User: The target is a limonene-1,2-epoxide hydrolase domain-containing protein from Actinomycetota, possibly just one domain of it, and the binder is a nanobody.

Target: MDEQLVAENAAVVRRVCEAWAVMDRDEFHRLFDPDVDYRNIPIEGDRHLGPDAVHDILYRFAQAWDVTLRVDHLVADERSVLTERTERFVHRAGQRDSFELPVMGAFELQDGRITRWRDYFERSHLRLR

Starting nanobody: QVQLQESGGGLVQAGGSLRLSCAASRSIDDFDEVNWYRQPPGMQRELVATIIFFGLTDYADSVKGRFTISRDRARNTVYLQMNSLKPEDTGVYYCNAERYSLPAKKLYSYWGQGTQVTVSS

Here is the predicted structure of the unmutated complex.
């Protein structure tokens, strides 16, 4: 097992989860593979291909809601990172209740870049309305 | 600058169906959510159904299982399919679209003029 590669994979995913809101597009292109495939599995038809699309959908979720992600647990190997996260949503206009969304994330990496990202959560816990 | 136009209302017998349409003057993907509200006679406007920008939907308990909100992105139109209609569903139905602007730090809310739905016994 390449301990440095495992640590690097974990650091990439933790950076994205905890700091995506302060990453510019150039950093998205450094941390995500050009052909990255990101999906929110409980949302039918949801699929975002490439670093710009990943950036855009994360910022789109954050438009009406202040969204923060806390990594509660993370497990990594040479190809993969698995996360258990708590995502907190605070409505910017103050017209909806805040809520927390427990999320399990699965990431695949190659050459220090995320190639695949799947988020799993209970759909009824997503209270955007 | 954003126009919403409802259509499809009318008179229908209890147990019948109607489909309402809300045509938007710009891409419906620009909004955080598109909502249907209704105003029963002599009552306040109430939320009936919501579709959010990535396609998730939610419903008032009183219509759950009978009404379906959907969208056609190519036509910039949101629909409300209303089945098993009851006299209690009578009212003016309004389309509402909302968008929060981060640069302006402001919620923009747009309303159509409404379409009358009347359900007779």
């Amino acid at each position: 097992m390449d301990e440095q590669l495992v640590a690097e994979n974990a650091a990439v995913v933790r950076r994205v989860c905890e700091a995506w809101a302060v990453m510019d597009r150039d950093e998205f292109h450094r941390l995500f593979d050009p052909d990255v495939d990101y999906r929110n599995i409980p949302i039918e038809g949801d699929r975002h291909l490439g670093p710009d699309a990943v950036h855009d959908i994360l910022y789109r979720f954050a438009q009406a809601w202040d969204v923060t992600l806390r990594v509660d647990h993370l497990v990594a190997d040479e190809r993969s990172v698995l996360t258990e996260r708590t995502e907190r949503f605070v409505h910017r206009a103050g017209q909806r209740d805040s809520f927390e969304l427990p999320v399990m994330g699965a990431f695949e990496l190659q050459d220090g870049r995320i190639t695949r990202w799947r988020d799993y959560f209970e759909r009824s816990h997503l209270r955007l309305r | 600058q954003v126009q919403l136009q409802e259509s499809g209302g009318g008179l229908v017998q209890a147990g019948g169906s109607l489909r309402l349409s809300c045509a938007a003057s710009r891409s419906i993907d620009d909004f955080d959510e598109v909502n249907w509200y209704r105003q029963p006679p002599g009552m306040q406007r109430e939320l009936v159904a919501t579709i959010i920008f990535f396609g998730l939907t939610d419903y008032a308990d009183s219509v759950k299982g009978r009404f379906t909100i959907s969208r056609d992105r190519a036509r910039n139109t949101v629909y409300l399919q209303m089945n098993s209609l009851k006299p209690e569903d009578t009212g003016v139905y309004y389309c509402n679209a909302e968008r929060y602007s981060l640069p302006a730090k402001k919620l923009y809310s747009y309303w159509g003029q409404g379409t009358q739905v009347t359900v007779s016994s």

What is the site like?

Expert: It combines hydrophobic target residues, including I57, F61, F99, L126 and L128, with arginines such as R60, R96 and R123. Numbering is sequential along each chain, rather than following an antibody scheme. Nothing here is measured: both the structures and the effects of mutations are computed predictions.

User: The binder's F53, in CDR2, rests against target I57, R60 and F61. What does F53K do?

Expert: The predicted effect is strongly negative, and no reliable binding pose emerges. Lysine probably suits this spot poorly because it removes an aromatic ring from a hydrophobic patch and brings positive charge near target R60. The starting design stays.

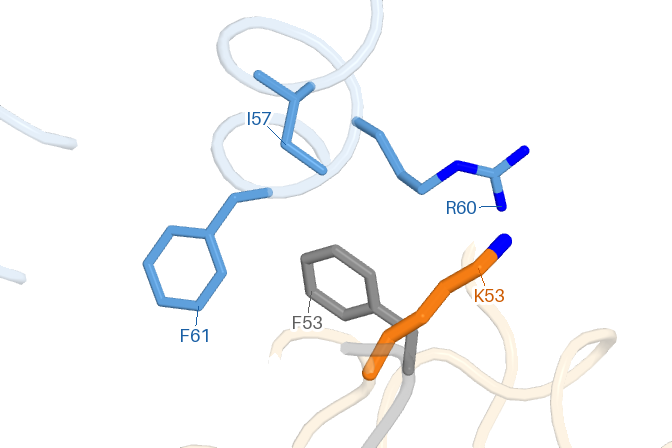
F53K is shown beside target I57, R60 and F61, with the old side chain gray, the new one orange and target residues blue. The close-ups each come from a single predicted structure, whose polar contacts are dashed; the description keeps to bonds found in a majority of the models.

User: What about F54I/Y100Q? Binder F54 contacts target I43, F61, L126 and L128, while Y100, in CDR3, lies against target Q63, A64, R92 and A93.

Expert: The calculation heavily disfavors this variant, so it is dropped. The pose shifts, I54 keeps only target I43 and F61, and Q100 trades the tyrosine's packing for a hydrogen bond to target H91. Losing broad aromatic surfaces may be the cost, though the two mutations cannot be separated.

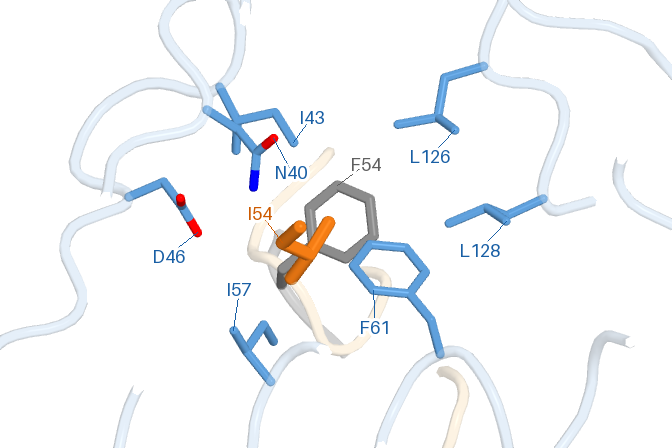
F54I is shown among target residues including I43, F61, L126 and L128.

User: And N35E/F54M? The binder's N35, in CDR1, only grazes target R129, and F54 has the same hydrophobic partners as before.

Expert: The predicted effect is negative, leaving the starting design in place. E35 forms salt bridges with target R96 and R129, but M54 loses target L126 and L128. The added charge pairs may not make up for the lost packing, although neither mutation is tested alone.

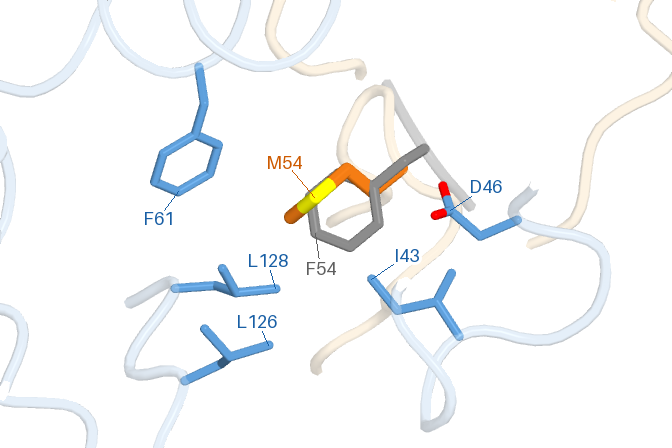
F54M is shown near target I43, F61, L126 and L128.

User: Binder I52, in CDR2, touches target L128. How does I52L fare?

Expert: It is favored by the calculation and becomes the best design so far. The pose shifts, with L52 now against target W65, F99 and L126. Binder D32 gains a hydrogen bond to target Q63, and the G55 backbone gains one to target R123, while several contacts with target R129 disappear. Leucine branches farther from the backbone than isoleucine, which may let the loop settle differently.

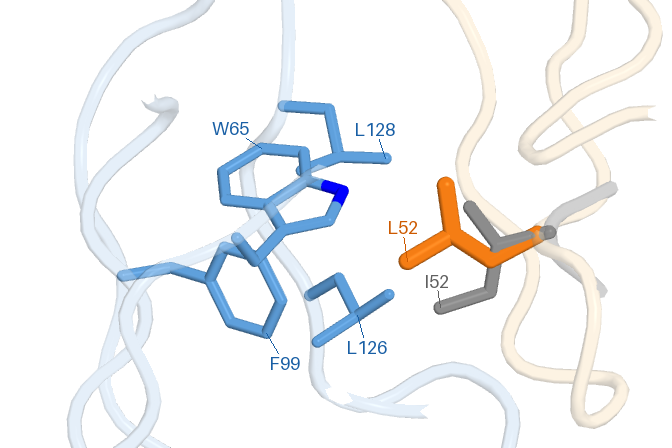
I52L is shown with target W65, F99, L126 and L128, the old binder laid onto the new pose.

User: Binder D58 sits against target L126, R127 and L128, hydrogen bonding to the L128 backbone. What happens with D58S?

Expert: The predicted effect is positive, so D58S joins I52L in the best design so far. S58 hydrogen bonds to the backbones of both target L126 and L128, while binder L52 loses target W65. A small, neutral hydroxyl probably fits beside these leucines more easily than a carboxylate.

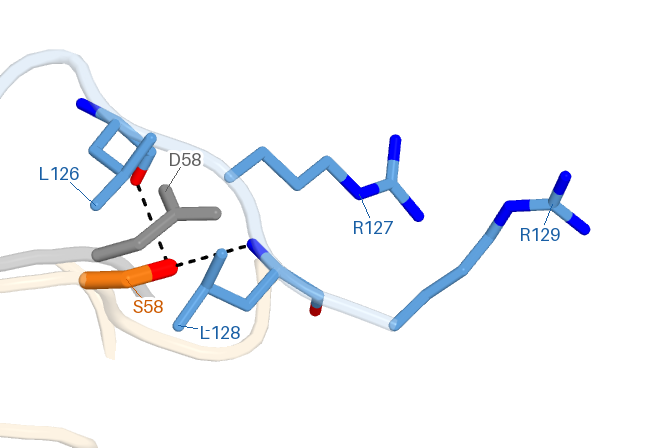
D58S is shown alongside target L126, R127, L128 and R129.

User: In CDR1, binder E33 forms a salt bridge with target R96. What does E33W do?

Expert: The calculation disfavors it, and E33 stays. The tryptophan lies against target W65, H91 and R96, but the salt bridge is gone, as is the hydrogen bond from binder D32 to target Q63. This suggests that charge pairing matters more here than added surface.

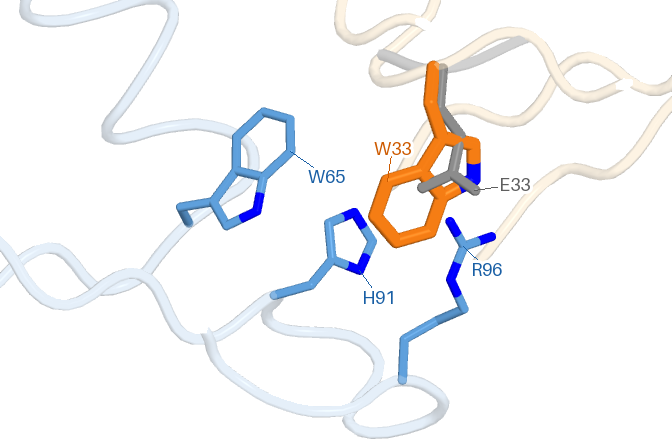
E33W is shown with target W65, H91 and R96.

User: How about F54L/P103S? In the current pose, binder F54 touches target F61 and F89, and P103, in CDR3, has no lasting target contact.

Expert: This pair has a positive predicted effect, and both mutations enter the best design so far. L54 contacts target N40 and F61, S103 still has no consistent partner, and nearby binder L102 picks up target Q63. Leucine may fit the shifted pose better, or removing proline may relax CDR3. Neither can take sole credit.

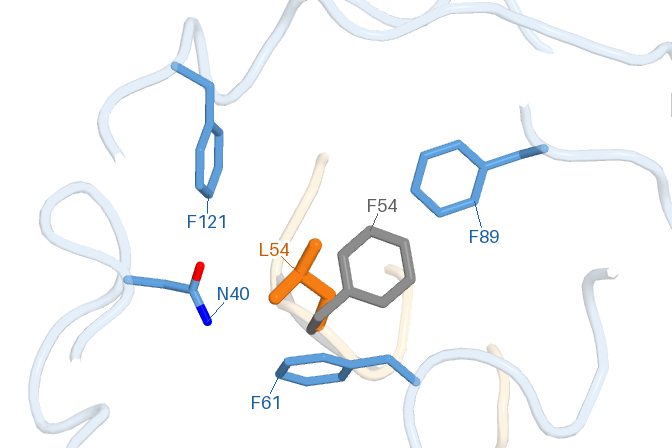
F54L is shown with target N40, F61, F89 and F121.

User: Binder L52 now rests on target F99 and L126, and L107, in CDR3, on target A93 and Q95. What about L52M/L107Q?

Expert: The variant is disfavored, so both leucines remain. M52 exchanges target L126 for W65, while Q107 keeps the same neighbors. Methionine's flexibility or glutamine's polarity could be responsible, but the contacts do not settle it.

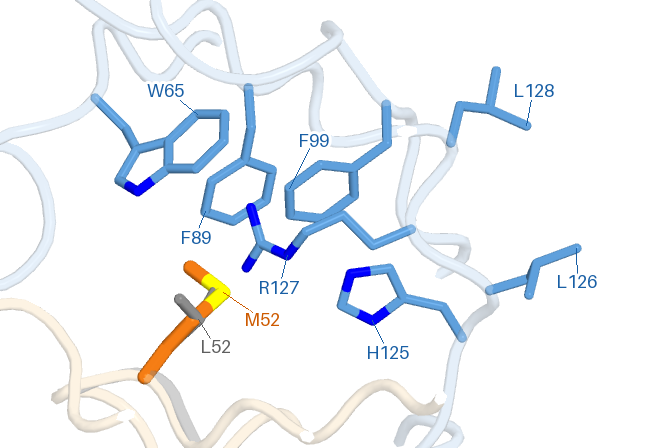
L52M is shown among target residues including W65, F99 and L126.

User: Binder L56 is surrounded by target F99, L101, F121 and R123. How does L56F do?

Expert: Here the predicted effect is sharply negative, and L56 is retained. F56 keeps all those partners and adds target L126, so the contacts alone do not explain the drop. One possibility is that the rigid ring crowds a space that leucine already fills.

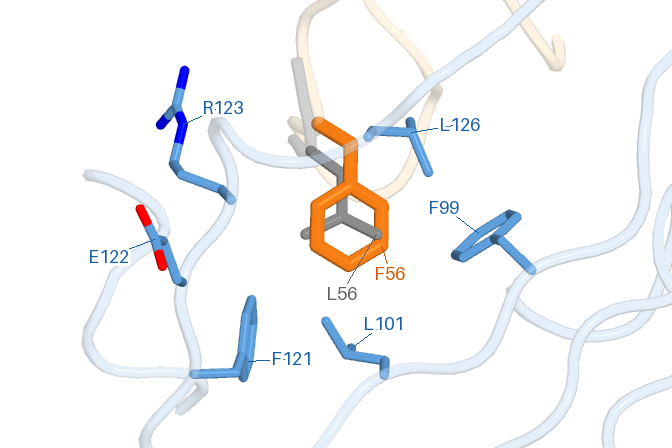
L56F is shown with target F99, L101, F121, R123 and L126.

User: The binder's R99, in CDR3, just brushes target Q63. And R99K?

Expert: The predicted effect is essentially neutral, and the best design so far keeps R99. Lysine makes the same marginal contact, so this position probably contributes little that is specific to arginine.

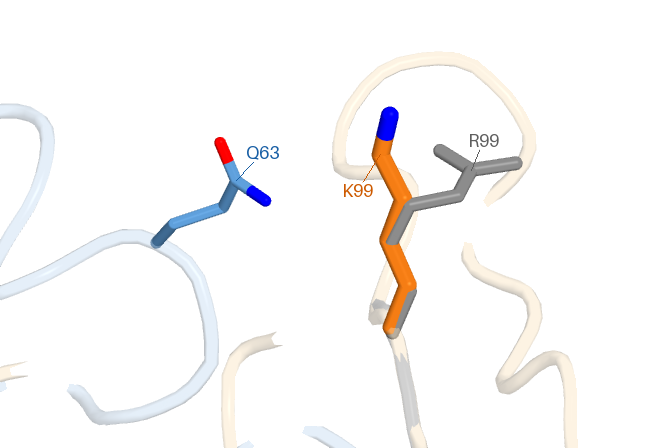
R99K is shown near target Q63.

User: What about G55V/T57S? Both binder residues hydrogen bond to target R123 through their backbones.

Expert: The calculation strongly disfavors the pair, and it is discarded. S57 preserves its backbone bond. V55 loses its own and instead presses against target P42, I43, F121 and R123, while binder F53 moves off target I57 and R60. A branched side chain replacing glycine may distort the loop, though T57S could contribute too.

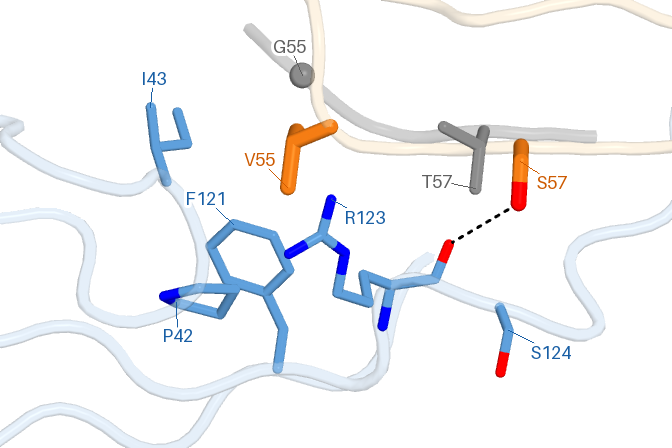
G55V/T57S is shown with target P42, I43, F121, R123 and S124.

User: Binder L54 touches target N40 and F61, and L102 touches target Q63 and R92. What does L54F/L102A do?

Expert: Its predicted effect is negative, so neither mutation is kept. F54 returns to target F61 and F89, while A102 makes no stable contact, presumably because it is too short. That loss could account for the result, so this does not establish that leucine beats phenylalanine at 54.

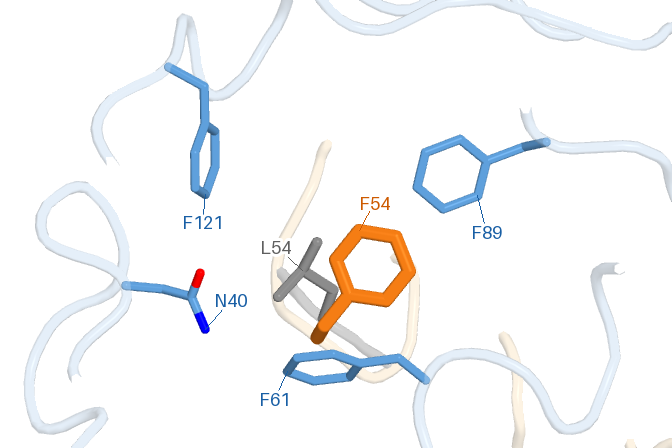
L54F is shown with target N40, F61, F89 and F121.

User: And T57N/Y100V? Binder T57 pairs backbone to backbone with target R123. Y100 covers target A64, R92 and A93, and its backbone hydrogen bonds to target Q63.

Expert: This variant is disfavored by a wide margin and set aside. N57 keeps the backbone pairing and adds a hydrogen bond to the target S124 backbone, but V100 retains only target A64. Binder S58 also loses its hydrogen bonds to target L126 and L128. Either mutation could be responsible, by disturbing CDR2 or by shrinking the CDR3 contact surface.

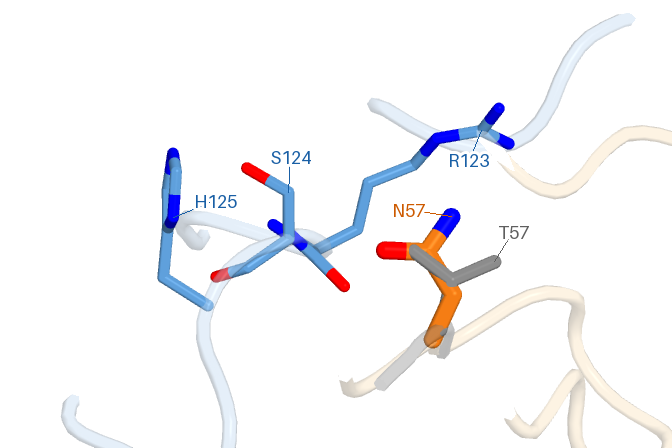
T57N is shown with target R123, S124 and H125.

User: Binder S103 has no consistent contact with the target. What happens with S103R?

Expert: The prediction is about unchanged, so S103 stays. Arginine finds no steady partner either, which suggests that this side chain lies outside the interface.

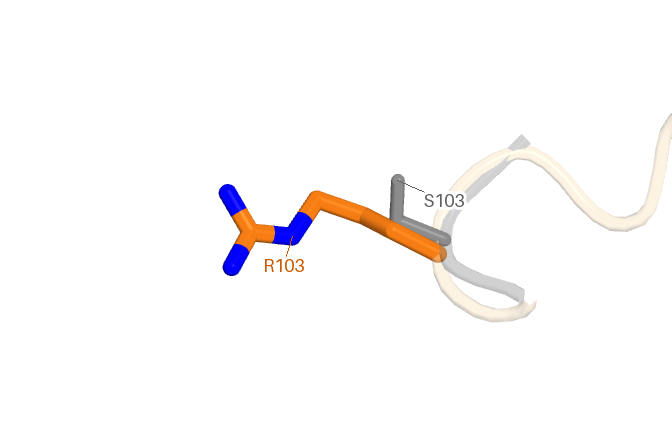
S103R is shown with no target residue close enough to be drawn.

User: In CDR1, the backbone of binder D29 hydrogen bonds to target R60, and E33 pairs with target R96. What about D29S/E33R?

Expert: The predicted effect is severely negative, with no dependable pose, and the pair is rejected. Together the mutations remove two negative charges and add a positive one facing an arginine-rich surface. Repulsion from target R96 is plausible, although E33R is not isolated.

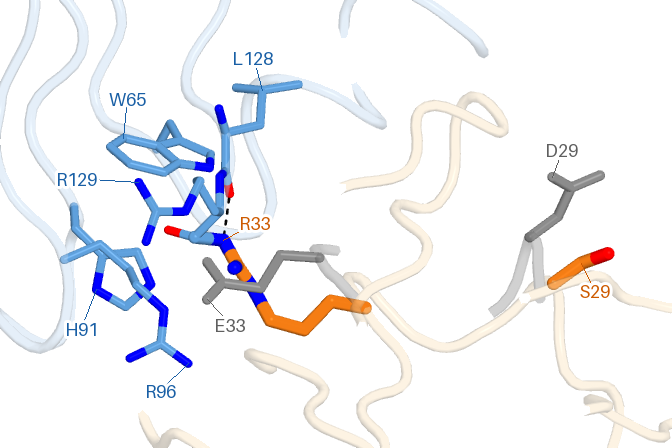
D29S/E33R is shown with target W65, H91, R96, L128 and R129.

User: Which design is best overall?

Expert: The one carrying I52L/F54L/D58S/P103S. The calculation favors it far above the start and models its interface confidently, though whether it really binds is unknown.

Final nanobody: QVQLQESGGGLVQAGGSLRLSCAASRSIDDFDEVNWYRQPPGMQRELVATILFLGLTSYADSVKGRFTISRDRARNTVYLQMNSLKPEDTGVYYCNAERYSLSAKKLYSYWGQGTQVTVSS

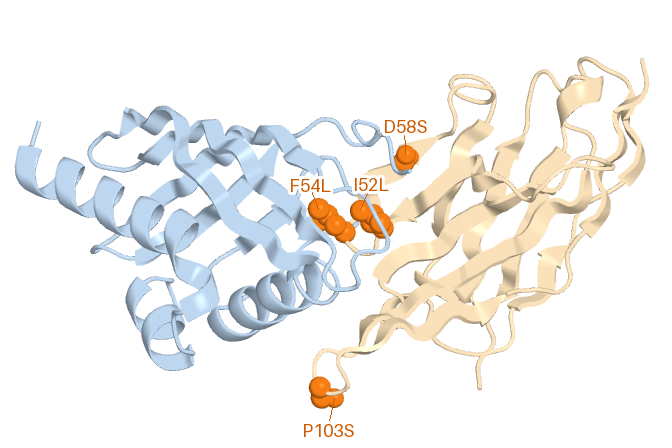
The whole final complex is shown with the target pale blue, the binder pale orange and side chains that differ from the start as orange spheres.

User: What does this target want from a binder?

Expert: The predictions favor a closely fitted, hydrophobic CDR2: leucine at 52 against target F99 and L126, phenylalanine at 53 against target I57, R60 and F61, and leucine at 56 beside target L101 and F121. Leucine at 54 fits too, though its separate contribution is uncertain. Small serine at 58 suits the target's L126 and L128 backbones, while binder G55 and T57 supply backbone bonds to target R123.

Around that core, the modelled interface pairs the binder's acidic D32 and E33 with target R60 and R96. Binder Y100 and L102 provide broad packing near target R92, although the evidence for both comes from paired mutations. Positions 99 and 103 tolerate the swaps tried.

The predictions argue against lysine at 53, aromatic bulk at 56 and giving up the acid at 33, and more tentatively against replacing glycine at 55 or shrinking 100 and 102. Extra contacts alone are not enough: the calculation appears to favor side chains that match the local shape and charge.